Biochemist: The target is a DUF4143 domain-containing protein from the Terrabacteria group, and the site is a mostly helical surface.

Target sequence: MPYKFYFTDIGLRNARLNFRQIEENHLMEDIIFNELIARNYLVDVGVVEINELNKTNTYSKKQHEIDFVASMGNKKIYIQSCYSMPTNEKIIQEIKPLINTQDFFKKIIIVNDDIKSKIDEYGIITISIKEFLLNKDII

Starting minibinder sequence: MSELERAIARARRLEDDFSRLKKGLSEEEKREYRVEMYDLLQDVVRAAGRALEESKDENDKFRPVTFTLYDGPDDEGIGFFHATLPVPN

Predicted starting complex, target first:
Amino acid sequence: MPYKFYFTDIGLRNARLNFRQIEENHLMEDIIFNELIARNYLVDVGVVEINELNKTNTYSKKQHEIDFVASMGNKKIYIQSCYSMPTNEKIIQEIKPLINTQDFFKKIIIVNDDIKSKIDEYGIITISIKEFLLNKDII
Amino acid sequence: MSELERAIARARRLEDDFSRLKKGLSEEEKREYRVEMYDLLQDVVRAAGRALEESKDENDKFRPVTFTLYDGPDDEGIGFFHATLPVPN
């Protein structure tokens, strides 16, 4: 979608139970999307299939999503948004599809928390949304 | 004035200042505007959530609210924050 941002309609009265956390996540996702479009990327959702062991000890292919795949010419960047800096277990869930893309394109996790940027053992960069907005050179 | 109305007013004041000054702003200053607007819009979203939790009147009215994040006319990628919020008439 090229130039208008699309975001959560906060006015849905029937969604009261989860609206506060969900709407903040969606604001962040909309801001990331708009920034990527403003930087002239084509933006898609990524899908990665991963062979996983299920409850019956058999393997099955499961689809996992990557929030944003930003492309421009030969450049491609995978981006996950994670509103809160989660526990190590939740961070691992965000990393899982990124390490399974079967390529070496840049991978980024954007968080709402005001953190110092870091790079993990897989080369995945974690940055705050504010650093992402301020620093055009990260992507 | 409600919490939500105050949050909207703060974001509107920043947007008005940006509109008045934008031709003199560097690209870095425009990025700083978007960061500051992000903070104010978080306040709007949080205030809207609290307003919905506190509302017992199912006849509450919802109104569209839009804030500019990116300027024209040099782009086709004008970006907006747009939401339908429980704002009094």

Structural biologist: All structures and outcomes here are computed, so the verdicts reflect predictions rather than measured affinities. Replacements are always in the binder, and the partners they touch belong to the target.

Biochemist: What does Gly49→Ile + Leu52→Trp + Glu58→Asp do?

Structural biologist: In binder helix 2, Leu52 rests on target Phe19 and Gly49 grazes it; loop residue Glu58 has no steady partner. This step is predicted to weaken binding greatly. Ile49 and Trp52 both meet Phe19, adding Arg20 and Arg16 respectively, and their combined bulk may explain why the binder shifts.

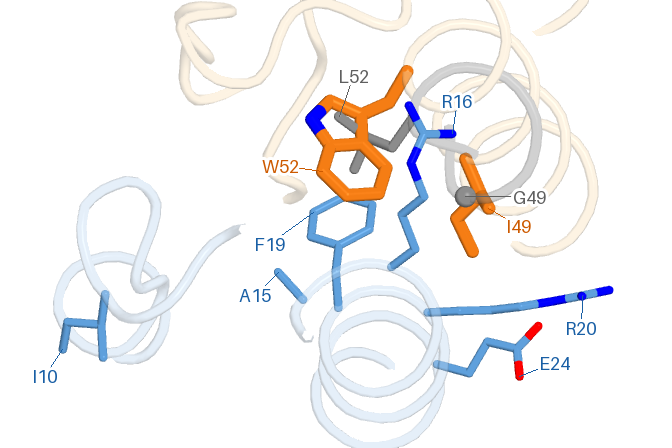
Leu52→Trp and Gly49→Ile, old side chains gray and new orange, with target Arg16, Phe19 and Arg20 in blue. Throughout, dashed lines are the polar contacts of just the one model drawn; a bond that most other predictions lack is treated as absent in the text.

Biochemist: And Tyr70→Ser + His82→Tyr + Thr84→Ile?

Structural biologist: Loop residue Tyr70 touches target Asn34 and Ala38 and hydrogen-bonds to Glu35. On strand 2, His82 meets Phe7, while Thr84 skims Asp9 and Ile10. The variant scores far below the start. It cannot be placed reliably, so contacts offer no explanation.

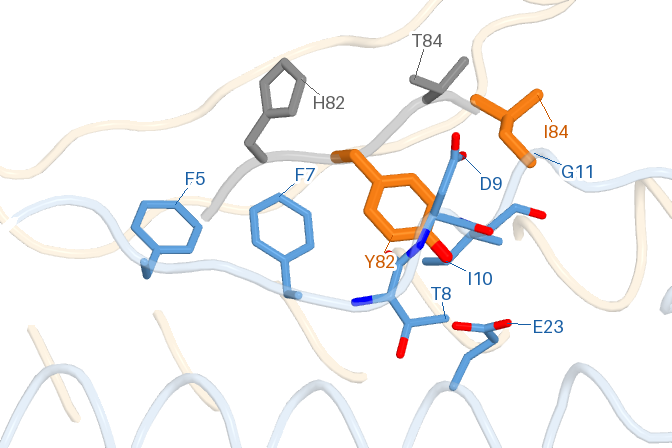
His82→Tyr and Thr84→Ile, overlaid on the earlier pose, near target Phe7, Asp9 and Ile10.

Biochemist: What about Leu52→Phe + Ala83→Phe?

Structural biologist: Leu52 contacts target Phe19, and strand residue Ala83 hardly reaches Ile10. The pair is expected to enhance affinity and becomes the current lead. Phe52 keeps Phe19, while Phe83 lies against His26, Leu27 and Asp30 in a shifted pose. Extra burial may help, though neither replacement is isolated.

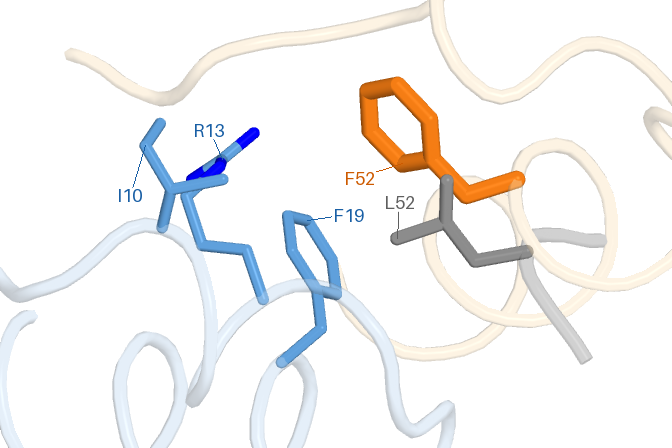
Leu52→Phe beside target Ile10, Arg13 and Phe19.

Biochemist: How does Arg46→Pro + Gly49→Gln + Glu53→Gln fare?

Structural biologist: In helix 2, Arg46 touches target Arg20, forms a salt bridge with Glu24 and hydrogen-bonds to target Tyr83. Gly49 grazes Phe19; Glu53 is free. This is a much poorer predicted binder. Pro46 loses those bonds, Gln49 bonds to the Ile22 backbone, and the binder moves, possibly a combined effect.

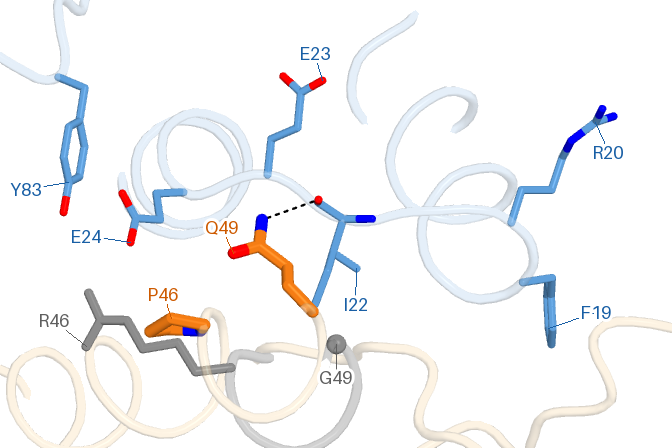
Gly49→Gln and Arg46→Pro near target Ile22, Glu24 and Tyr83.

Biochemist: And Arg31→Ile + Val45→Ile + Thr84→Asp?

Structural biologist: From helix 2, Arg31 touches target Leu133, Leu134 and Lys136, bonding to the Leu134 backbone, and Val45 meets Glu23. Thr84 skims Glu23 and His26. Predicted binding is essentially unchanged. Ile31 keeps both leucines, Ile45 packs more widely and Asp84 pairs with Lys4, perhaps offsetting lost polar bonds.

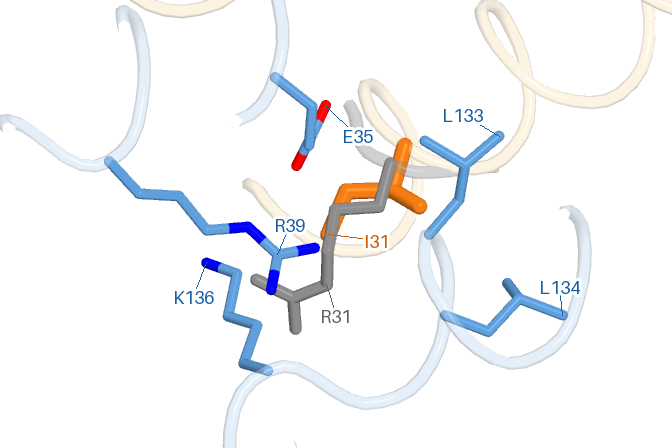
Arg31→Ile beside target Leu133, Leu134 and Lys136.

Biochemist: What happens with Phe52→Ile + Phe80→Tyr?

Structural biologist: Phe52 sits on target Phe19, and strand residue Phe80 brushes Asn34 and Ala38. The pair is predicted to be tolerated, without gain. Ile52 touches Phe19 and Arg16 while Tyr80 stays peripheral, suggesting that position 52 needs no ring.

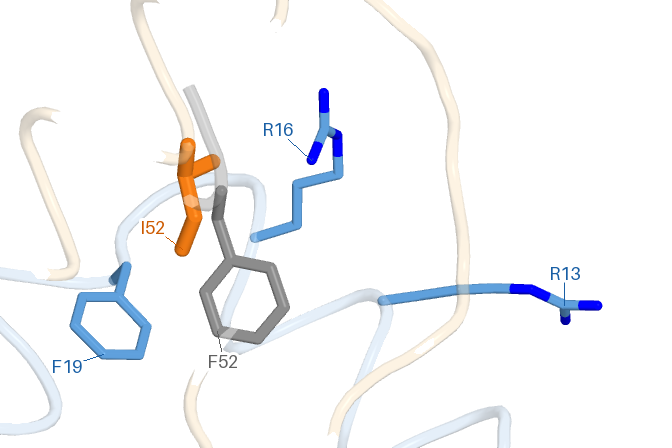
Phe52→Ile with target Arg16 and Phe19.

Biochemist: And Glu53→Phe + His82→Asn?

Structural biologist: Glu53 lacks a partner, while His82 has a backbone hydrogen bond with target Asn34. This step is expected to reduce affinity. Phe53 reaches Arg13, but Asn82 loses contact and binder Phe81 leaves target Ile31, so the shifted pose may seat the strand less well.

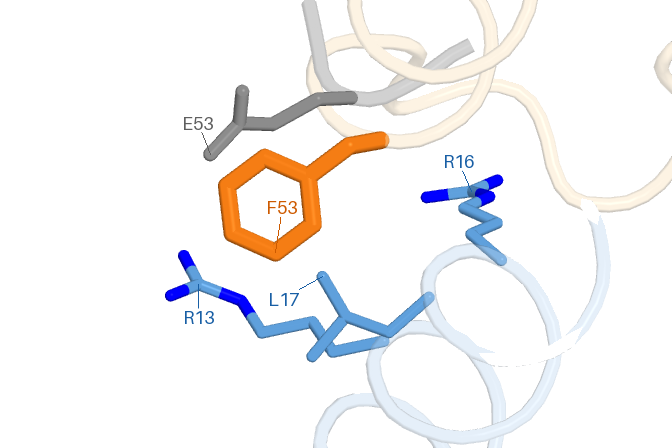
Glu53→Phe near target Arg13, Arg16 and Leu17.

Biochemist: What of Tyr38→Phe + Asp39→Glu + Val44→Ile, all in helix 2?

Structural biologist: Tyr38 nestles against target Leu27, Ile31 and Ile129 and hydrogen-bonds to Asn112. Asp39 pairs with Lys130; Val44 is free. The variant scores below the current lead. Glu39 keeps the salt bridge and Ile44 stays free, but Phe38 loses Asn112, making the missing hydroxyl a plausible cause.

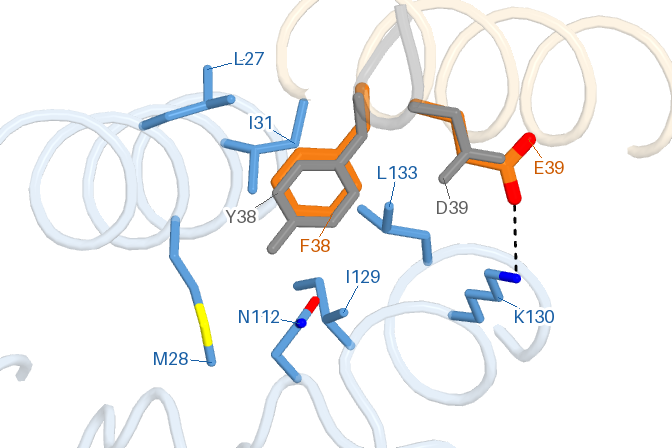
Tyr38→Phe and Asp39→Glu with target Leu27, Asn112 and Lys130.

Biochemist: And Ile78→Met + Phe80→Leu?

Structural biologist: Loop residue Ile78 skims target Ile37 and Ala38, and Phe80 brushes Asn34 and Ala38. Expected affinity hardly changes. Neither new side chain engages firmly, so this edge probably contributes little.

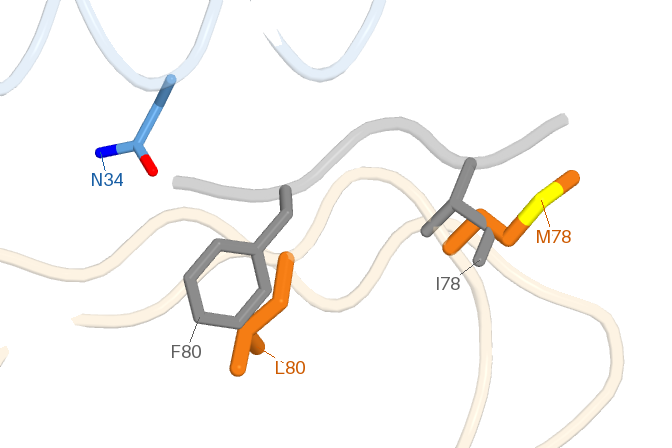
Phe80→Leu and Ile78→Met with target Asn34.

Biochemist: How about Arg46→Asn + Glu53→Asp + Leu85→Ile?

Structural biologist: Arg46 bonds to target Glu24 and Tyr83, Glu53 is free, and strand residue Leu85 grazes Glu23. The set is predicted to be damaging. Asp53 pairs with Arg20 and Ile85 meets Phe19 and Glu23, but Asn46 loses both bonds and binder Arg31 loses its bond to Leu134. Together, those losses may outweigh the gains.

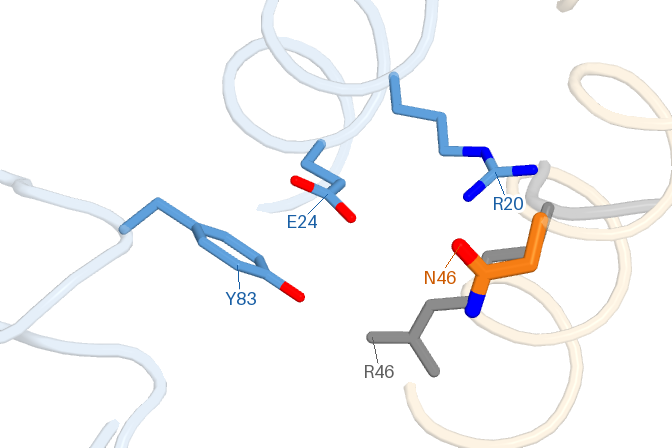
Arg46→Asn near target Arg20, Glu24 and Tyr83.

Biochemist: And Arg34→Lys + Phe52→Leu + Asp60→Pro?

Structural biologist: Arg34, in helix 2, pairs with target Glu35, Phe52 touches Phe19, and loop residue Asp60 has no partner. This step is predicted to strengthen binding and becomes the current lead. Lys34 keeps the salt bridge and adds Leu133, Pro60 meets Arg16, and binder Phe62 joins Leu52 on Phe19. The added packing may collectively explain the gain.

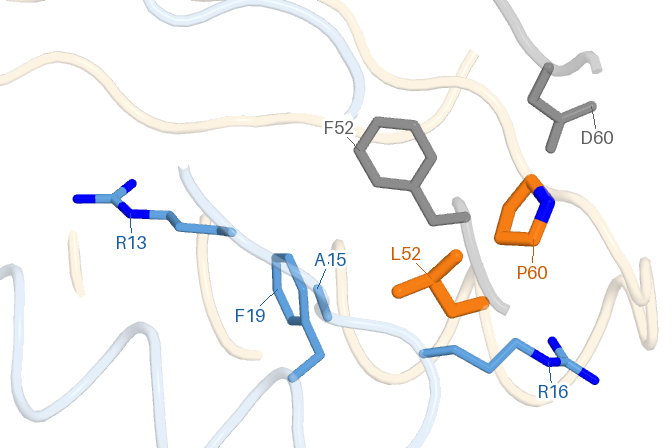
Phe52→Leu and Asp60→Pro beside target Arg16 and Phe19.

Biochemist: What does Gly49→Gln + Leu52→Glu + Phe83→Val do?

Structural biologist: Leu52 and, faintly, Gly49 touch target Phe19; Phe83 covers Leu27 and Asp30. The variant scores about level with the current lead. Val83 makes little contact, but Gln49 and Glu52 reach Gln21 and Gln49 bonds to Glu24, so repositioning may compensate.

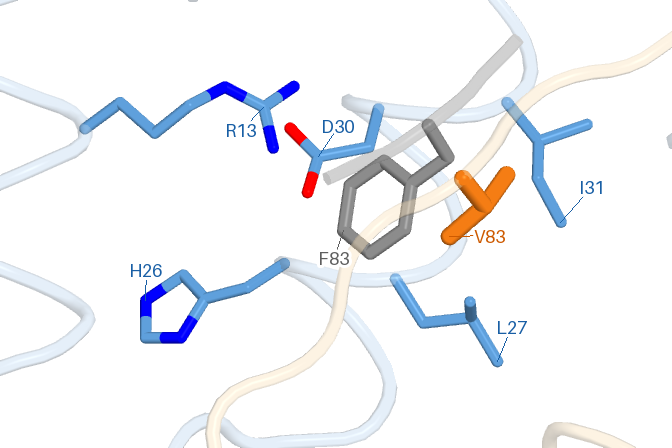
Phe83→Val near target Leu27, Asp30 and Ile31.

Biochemist: And Glu58→Asp + Phe83→Ala?

Structural biologist: Glu58 is free, while Phe83 rests on target Leu27 and Asp30. Predicted affinity stays similar. Both new residues make only glancing contacts, suggesting that the ring is dispensable in this design.

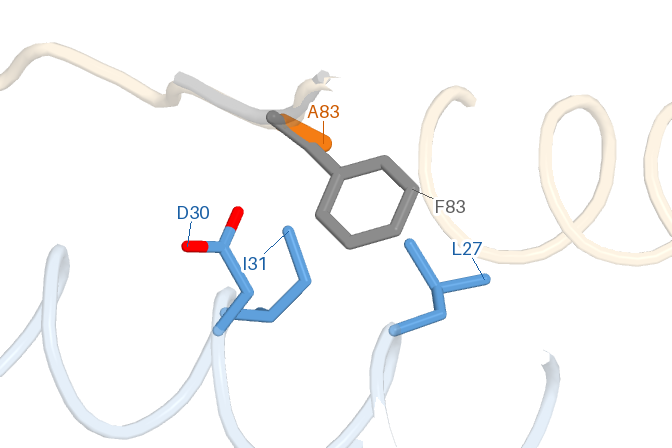
Phe83→Ala, with the old binder overlaid on the new pose, near target Leu27, Asp30 and Ile31.

Biochemist: What about Arg31→Gln + Lys34→Arg + Ala48→Glu?

Structural biologist: Arg31 holds target Leu134, Lys34 engages Glu35 and Leu133, and Ala48, also in helix 2, touches Phe19. This is a poorer predicted binder. Gln31 bonds to Glu35 and the Leu133 backbone, but Arg34 makes no salt bridge and Glu48 leaves Phe19. A charge facing that nonpolar ring may drive the accompanying shift.

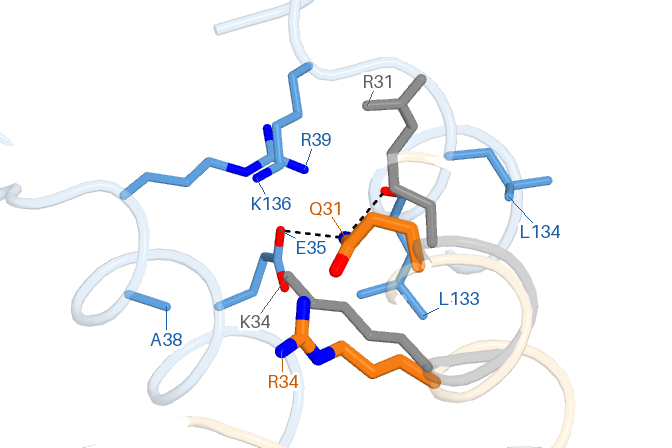
Arg31→Gln and Lys34→Arg with target Glu35, Leu133 and Leu134.

Biochemist: And Phe62→Tyr + Pro64→Ala + Phe83→Ala?

Structural biologist: On strand 1, Phe62 contacts target Phe19 and Pro64 is free; Phe83 covers Leu27 and Asp30. The step is predicted to be neutral. Tyr62 moves to Arg20, Ala64 stays free and Ala83 makes little contact, so the binder seems able to resettle.

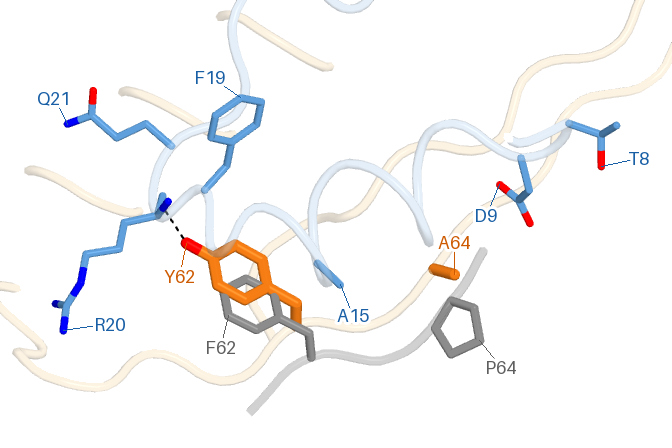
Phe62→Tyr and Pro64→Ala with target Phe19 and Arg20.

Biochemist: How does Arg31→Trp + Pro86→Lys fare?

Structural biologist: Arg31 bonds to the target's Leu134 backbone, and strand residue Pro86 rests on Glu23. The pair is expected to reduce affinity sharply. Trp31 touches Arg39, Leu134 and Lys136 without that bond, and Lys86 leaves Glu23. Binder Gln42 also loses target Tyr83, so several losses may add up.

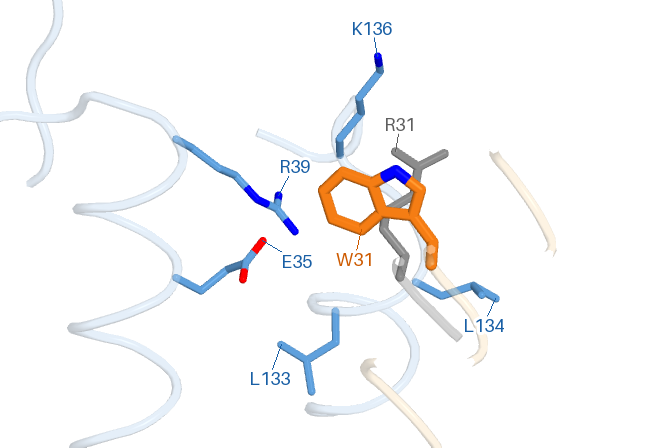
Arg31→Trp beside target Arg39, Leu134 and Lys136.

Biochemist: And Asp74→Glu + Phe81→Leu + Pro86→Ile?

Structural biologist: Loop residue Asp74 is free, strand residue Phe81 meets target Ile31, and Pro86 touches Glu23. The variant scores below the current lead. Glu74 stays free, Leu81 keeps Ile31, and Ile86 merely brushes Phe19. Thinner strand packing is a possible reason.

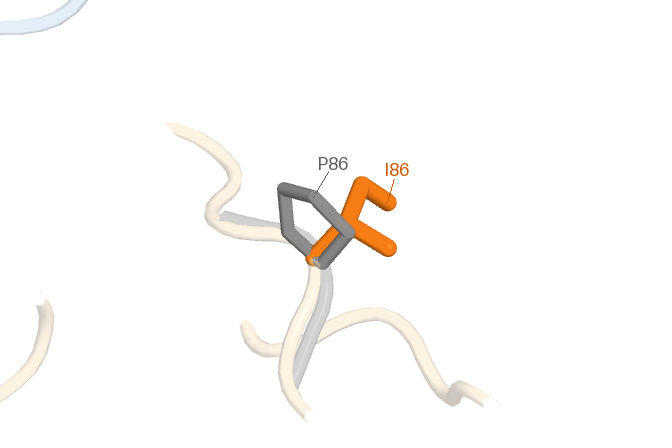
Pro86→Ile, with the old binder overlaid on the new pose and no target residue close enough to draw.

Biochemist: What about Arg46→Pro + Phe83→Ser + Pro86→Ile?

Structural biologist: Arg46 bonds to target Glu24 and Tyr83, Phe83 covers Leu27 and Asp30, and Pro86 meets Glu23. Predicted binding is about the same, although proline often disturbs helices. Pro46 touches Arg20, Ser83 hydrogen-bonds to Asp30, and Ile86 has a backbone bond with Glu23. New strand bonds may offset the arginine's loss.

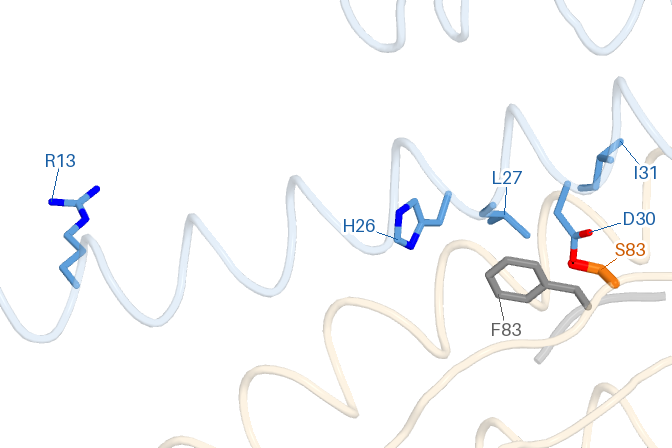
Phe83→Ser near target Leu27 and Asp30.

Biochemist: Which design ranks highest overall?

Structural biologist: The one carrying Arg34→Lys + Asp60→Pro + Ala83→Phe, with leucine back at 52. It is a far better predicted binder than the start, with a confidently modelled interface.

Its sequence: MSELERAIARARRLEDDFSRLKKGLSEEEKREYKVEMYDLLQDVVRAAGRALEESKDENPKFRPVTFTLYDGPDDEGIGFFHFTLPVPN

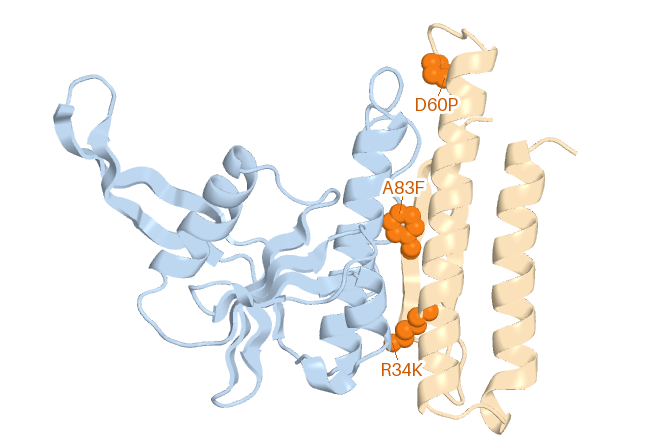
The whole final complex, target pale blue and binder pale orange, with side chains that differ from the start as orange spheres.

Biochemist: So what does this target want from a binder?

Structural biologist: The predictions favor a helix combining nonpolar packing with polar anchors. Binder Val35, Tyr38 and Leu41 cover the target's leucines and isoleucines. Tyr38 and Gln42 hydrogen-bond to target Asn112, and Arg31 to the Leu134 backbone. Positive Lys34 and negative Asp39 complement target Glu35 and Lys130. Nonpolar Ala48, Leu52 and Phe62 surround target Phe19, with Pro60 on Arg16 and aromatic Phe81 on Ile31.

Binder positions 52, 80 and 83 accept varied side chains, while losing Arg46 is tolerated in only one of three combinations. The predictions disfavor designs with large hydrophobic residues at both 49 and 52, a negative charge at 48, tryptophan at 31 or no hydroxyl at 38. Each of those comes with other replacements, so the individual cautions remain inferences.